Side-chain swaps in an antibody against a UPAR/Ly6 domain

A tyrosine, the middle one of three in a row along a strand, sat at the heart of this binding site, with valines and charged side chains nearby. The target was a UPAR/Ly6 domain-containing protein from placental mammals, and the binder was an antibody Fv. All structures and binding effects described here were computed, not measured in a laboratory.

Target sequence: MSLLFLLGIASLVWTSNGEFQKRLTEPTVFCYECTRYHLGLCYDGMRTCNLGNQQSCATENIYVLTVKGRSAYYYSKLSCMTNCEDGNILTFELRRELICCKHNNYCNIPIGS

Starting binder: VH: QVQLQESGPGLVKPSETLSLTCTVSGFSVSSGDLHWVRQAPGKGLEWLGVILNGGKSNYNTPFTSRLTISVDTSKNQFSLKLSSVTAADTAVYYCARDRLGYFDHWGQGTLVTVSS VL: EIVLTQSPDFQSVTPKEKVTITCRASQSENFPIHWYQQKPDQSPKLLIKHESTLVSGIPSRFSGSGSGTDFTLTINSLEAEDAATYYCQQGTLTSATFGQGTKLEIK

A model of the two together, with the target as the first chain:
């Protein structure tokens, strides 16, 4: 094998290595998964999910809106969510508070009430 | 259109098991939280229990040893079994759908009489 | 465990009058109260959800209010068809509780 052939192989590995290295060194983040979470209890059985591309651990806090302008916490959903963004979504009877995180395993722990 | 309808025997002997089925249409039993409520003649409403989306049940404290609520997704039904019945279990039994803590749809109710 | 106590148990009322039914929770909770009407031989019918939100199709003479542990259902101008038993209810994610009921009759 000539030096030029080794340089050619090294160039292919070097070009791919940057993308390959990034994929291999990014840690897999695990999140909680629960459809009905309230006060430390998951009523459908706590599960885990692994973050895929463009996903974050999500906490979706569901609040019931009253006519007095108060919001009452009802329950949380926990998931791996694609394109998760922090925010609040108001509908007729609900406020949905979305909280996203991706740097620590199981970071989507809800705040409770 | 959302509908719930109770069915089962109207007469049950003491010490036996009361068994009721609620047939649901207009939504899937796997997509909602479903409850049983009963009403003894001339008395108020009494909550019995719930089966949550995902199949977990929770029962009112006096019934935890006697009550089973289950779901059959293939028939779009959920059911109630109450063991060791007495005359005190004579009531109209309702199934109902939960919406954020309130019941927006109820079955028509079925009277179950516990008598020898 | 929450107990809901309604008052009165029974009331005989004159048409066109204002009627107030109260519901008291044994503890202050964050979960809202709901109100139902039940006529003889019928299933309960939801009137008010989340303390004060009138359900679609329910007459505007019905209203709900309250805070803390004390809640009210008001019928501002009673009609003959409002003769029924009324229940307050509180639901959590995993449970529900009903008041004992208030029966209204027409004088």

Binder residues carry H: for the heavy chain or L: for the light chain, and target residues have no prefix. Numbering runs sequentially along each chain. Each variant made a single swap in the incumbent, the best design up to that point.

With H:D33->L, in CDR-H1, the antibody was predicted to bind more loosely, and the start remained the incumbent. The aspartate had formed a salt bridge with the target's R36. Leucine cannot pair with that charge, a plausible cause, though the variant could not be placed reliably on the target.

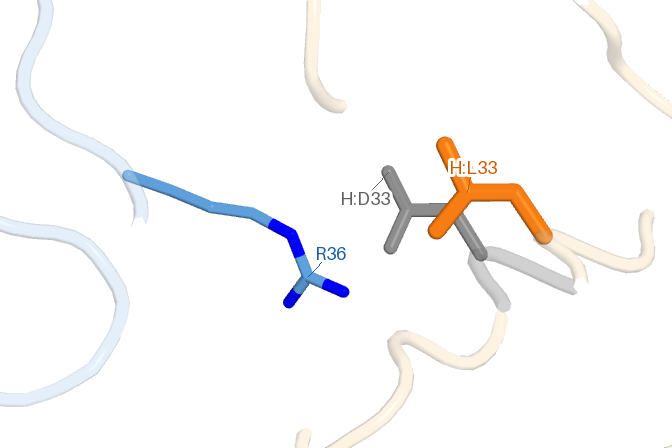
H:D33->L beside R36, with the old side chain gray, the new one orange and target residues blue. Dashes in these pictures mark polar contacts in a single prediction; the description keeps to bonds found in a majority of the models.

Predicted affinity for the framework swap L:K49->H was about unaltered, so lysine stayed. Its salt bridge with E93 gave way to a histidine with no consistent contact. The binder shifted, losing heavy-chain packing on Y43, while L:L93 gained contacts with R36 and Y74 that may have compensated.

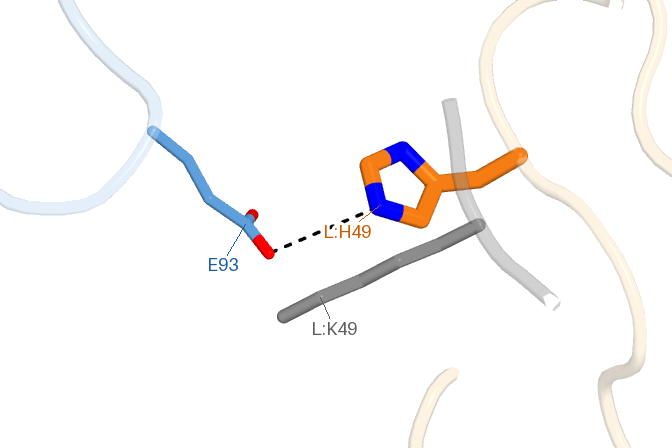
L:K49->H with target residue E93.

Following L:F31->W, in CDR-L1, the modelled complex showed essentially unchanged binding, and the swap was dropped. Phenylalanine had rested against Y74, whereas tryptophan only grazed Y73. A new hydrogen bond from L:N30 to R70 perhaps offset the lost packing.

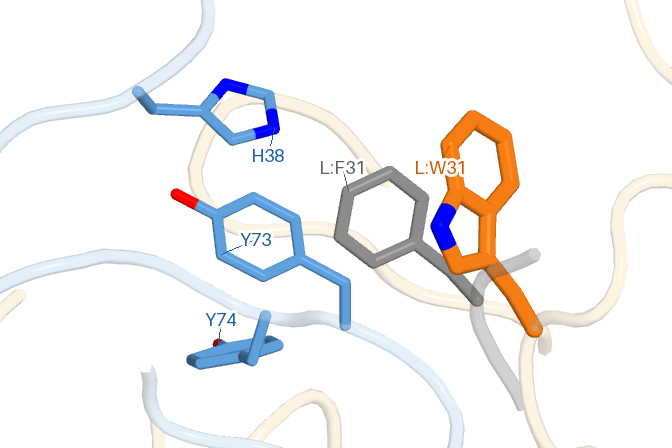
L:F31->W with H38, Y73 and Y74.

In the predictions, H:D33->Y appeared to compromise binding severely, and aspartate was retained. No dependable arrangement of the complex emerged. Tyrosine, like leucine, removed the charge that paired with R36, and its larger ring may have been harder still to accommodate.

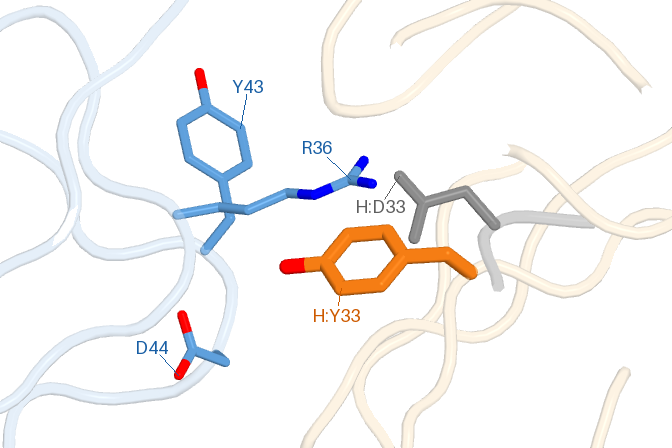
H:D33->Y with R36, Y43 and D44.

Carrying H:N53->H, in CDR-H2, the antibody was expected to bind much like the incumbent, which stood. Asparagine had brushed R36 and D44. Histidine also reached T35 and Y43, but just as faintly, suggesting a position at the margin of the interface.

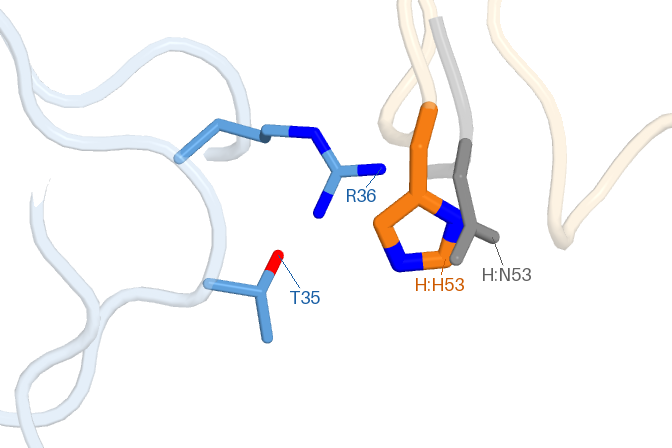
H:N53->H near T35 and R36.

Computed affinity for L:L93->W, in CDR-L3, was about the same, and leucine stayed. It had packed against H38, Y43 and Y75. Tryptophan added packing with R36 and Y74 and a hydrogen bond to the Y74 backbone, but H:L52 came off Y43 and L:S52 off V67. Losses elsewhere may have cancelled the ring's wider reach.

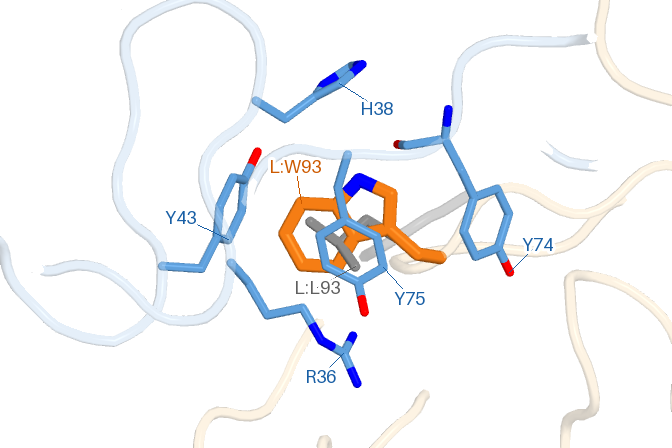
L:L93->W among R36, H38, Y43, Y74 and Y75.

After L:S52->K, in CDR-L2, predicted binding hardly moved, and the swap was set aside. Serine had lain against V67, while lysine put a positive charge near the equally positive R70. The binder repositioned, losing the L:T92 backbone hydrogen bond to Y74 but gaining a salt bridge from H:R99 to E93, possibly part of an even trade.

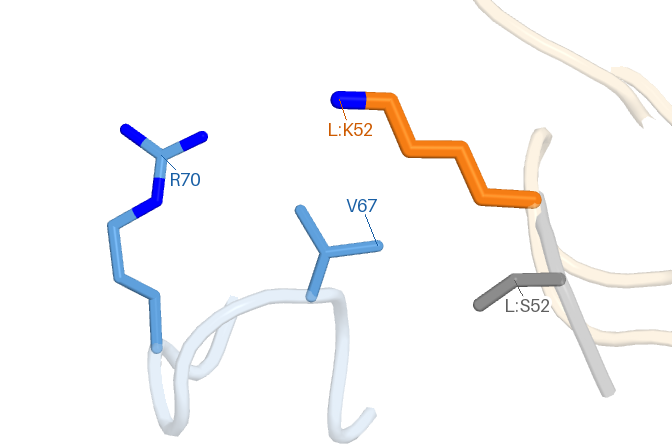
L:S52->K with V67 and R70.

The modelling suggested that H:G101->K, in CDR-H3, weakened binding, so the incumbent held. Glycine had hydrogen-bonded to Y74 through its backbone. The lysine variant's placement was too uncertain to interpret, although a positive charge might sit poorly near Y74 and R36.

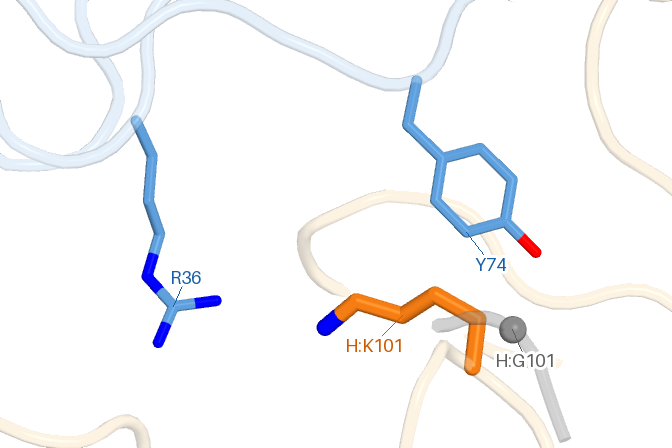
H:G101->K with R36 and Y74.

With H:G101->L, the antibody was predicted to bind more tightly, and this variant became the incumbent. Leucine packed against V64 and Y74 in place of glycine's backbone hydrogen bond, and L:L93 also settled onto Y74. Covering this hydrophobic surface apparently outweighed losses that included the H:Y102 hydrogen bond to E93 and L:F31 packing on Y74. Lysine's trouble had therefore probably been its charge or length, since there was room for a side chain.

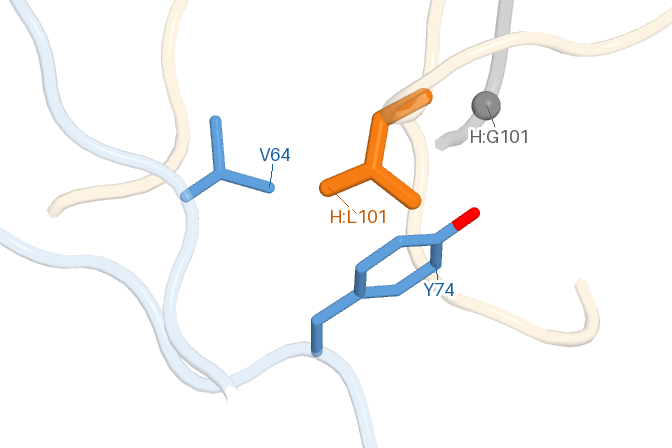
H:G101->L with V64 and Y74.

Predicted affinity for L:T94->S, in CDR-L3, was badly compromised, and threonine stayed. It had packed against Y43, which serine only skimmed. The two differ by one methyl group, so that methyl probably supplied important contact with the ring. New packing from L:L93 onto Y43 did not rescue the variant.

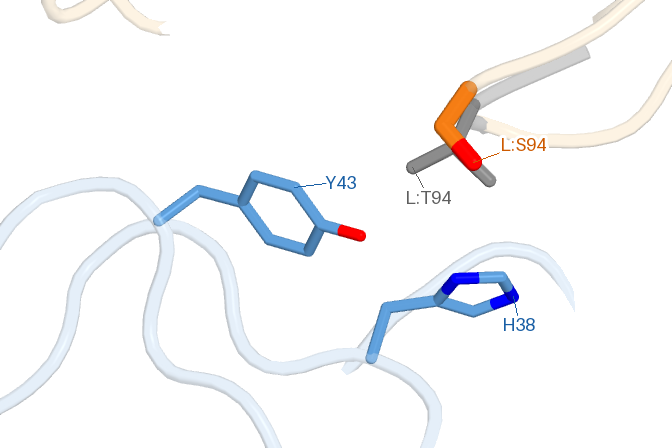
L:T94->S beside H38 and Y43.

Following L:F31->V, the complex showed similar computed binding, and the incumbent was kept. By now the phenylalanine rested on A72, which the shorter valine scarcely reached. Neighbouring L:P32 took up packing on A72, perhaps covering the gap.

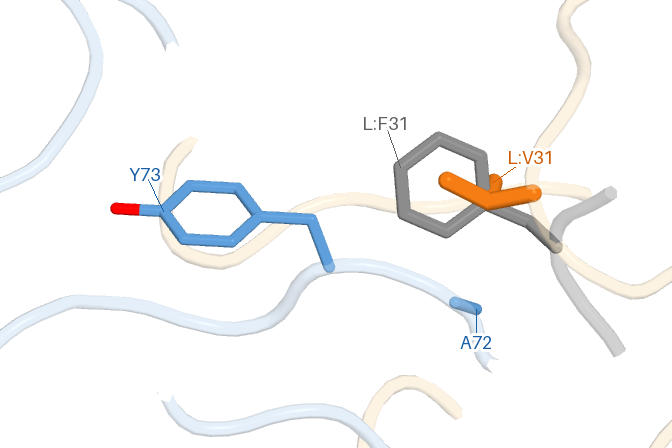
L:F31->V with A72 and Y73.

In the predictions, L:P32->I, in CDR-L1, appeared to boost binding, and it joined H:L101 in a new incumbent. Proline had packed against T66 alone, whereas isoleucine spanned V64, T66, S71 and A72. Its branched hydrocarbon likely fitted well over these small side chains, enough to outweigh H:L100 losing contact with the target's L94.

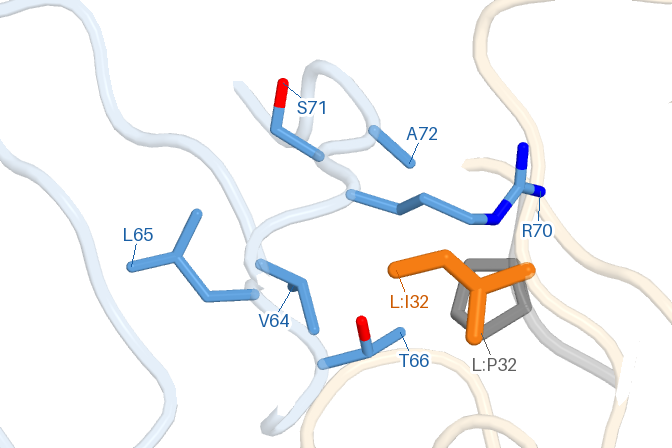
L:P32->I among V64, L65, T66, R70, S71 and A72.

The variant with L:T53->S, in CDR-L2, was expected to bind about as well as the incumbent and was not adopted. Both side chains merely brushed V67. Unlike the methyl of L:T94, this one seemed to have little packing to lose.

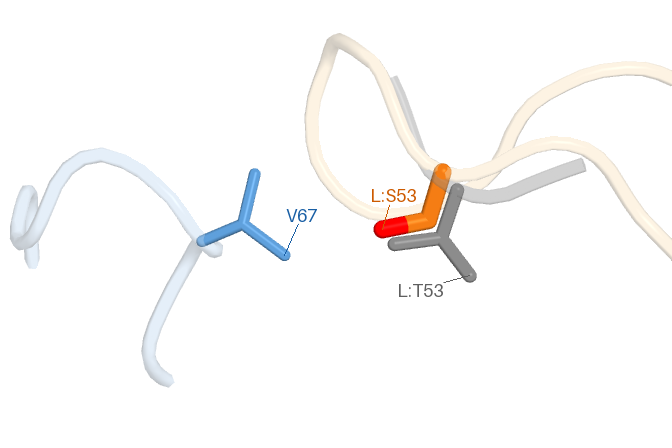
L:T53->S near V67.

Modelled affinity for L:S52->N was effectively unaltered, leaving serine in place. Serine now made only glancing contact with V67, and asparagine added an equally light touch on K68. Together with the lysine result, this suggested a tolerant edge position.

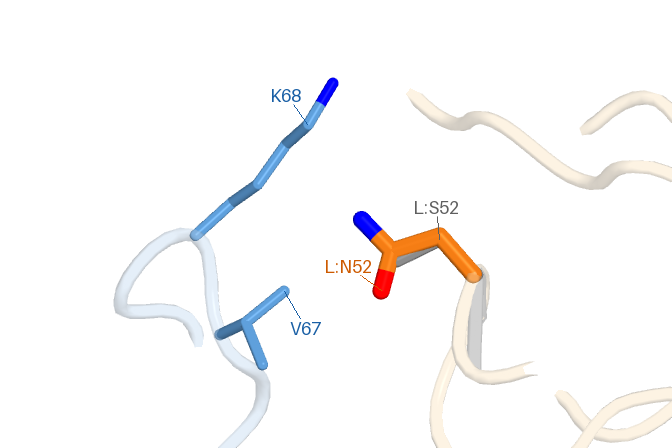
L:S52->N near V67 and K68.

After L:H50->Y, in CDR-L2, predicted binding stayed level, and histidine was kept. It had packed against V64, T66 and E93 and hydrogen-bonded to E93, while tyrosine preserved only the T66 and E93 packing. New contacts from L:N30 to the Y73 backbone and from L:I32 to the target's L65 may have made up the difference.

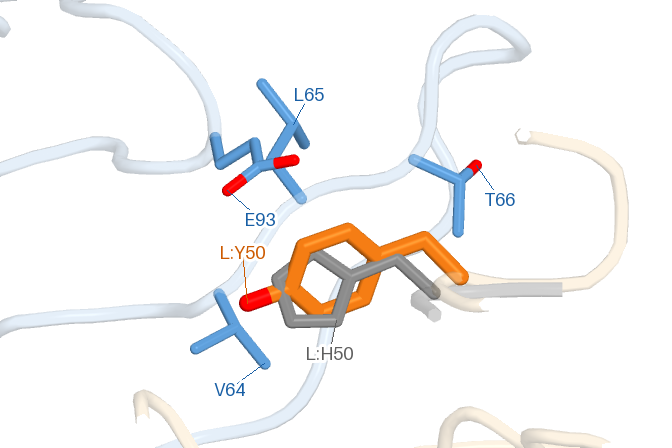
L:H50->Y with target residues V64, L65, T66 and E93.

By the calculations, L:E51->D, in CDR-L2, appeared neutral and was not carried forward. Both acids formed a salt bridge with R70, though the packing moved from R70 to T66. With the charge pair intact, side-chain length seemed to matter little.

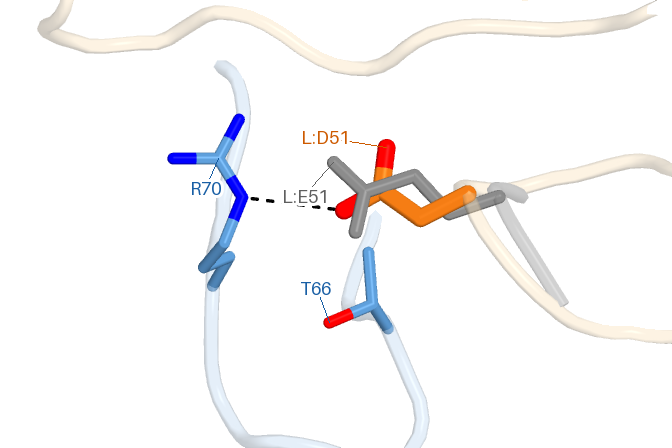
L:E51->D with T66 and R70.

With L:K49->Q, the antibody was predicted to bind much as the incumbent did, so lysine remained. Glutamine replaced the salt bridge to E93 with a hydrogen bond. Since histidine had also been tolerated, this charge pair looked dispensable.

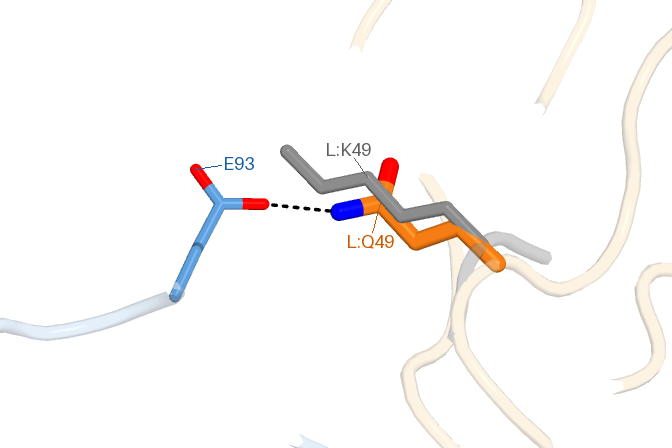
L:K49->Q beside E93.

Computed affinity for L:N30->D, in CDR-L1, was about unchanged, and the incumbent stood. Asparagine and aspartate both just grazed S71 and A72, neither of which offered the new charge a partner.

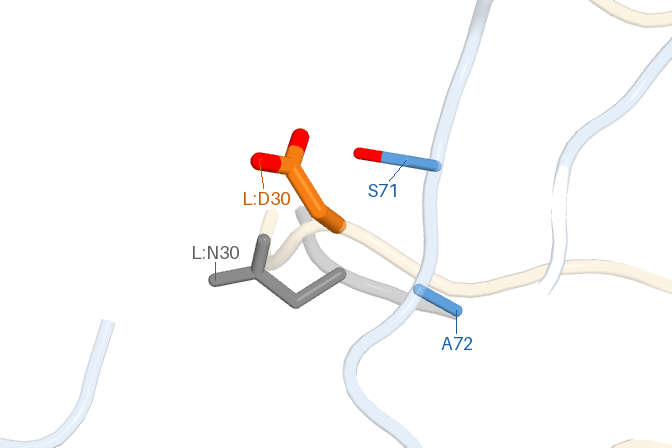
L:N30->D near S71 and A72.

The best design overall combined H:G101->L and L:P32->I, and its predicted binding was far better than that of the start, with a confidently modelled interface.

Final binder: VH: QVQLQESGPGLVKPSETLSLTCTVSGFSVSSGDLHWVRQAPGKGLEWLGVILNGGKSNYNTPFTSRLTISVDTSKNQFSLKLSSVTAADTAVYYCARDRLLYFDHWGQGTLVTVSS VL: EIVLTQSPDFQSVTPKEKVTITCRASQSENFIIHWYQQKPDQSPKLLIKHESTLVSGIPSRFSGSGSGTDFTLTINSLEAEDAATYYCQQGTLTSATFGQGTKLEIK

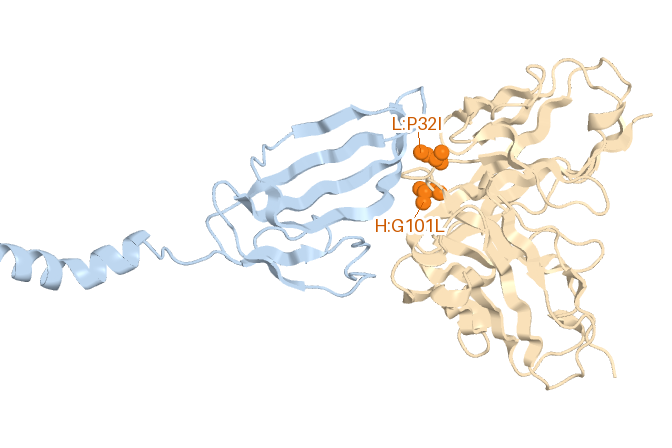
The whole final complex, with the target pale blue, the binder pale orange and the side chains changed from the start as orange spheres.

Against this target, the predictions favored branched hydrophobic side chains over the strands: leucine at H:101 on V64 and Y74, and isoleucine at L:32 across V64, T66, S71 and A72. On the loops, they favored keeping aspartate at H:33 opposite R36 and threonine at L:94 against Y43. H:L100 also lay against Y74 and E93, and H:L52 and H:K56 against Y43, but these were never varied.

The swaps to avoid, by the same predictions, were bulky neutral residues at H:33, lysine at H:101 and serine at L:94. Tryptophan at L:31 or L:93 brought no expected gain, and the stretch from L:49 to L:53, facing E93, V67 and R70, accepted every swap tried without improving.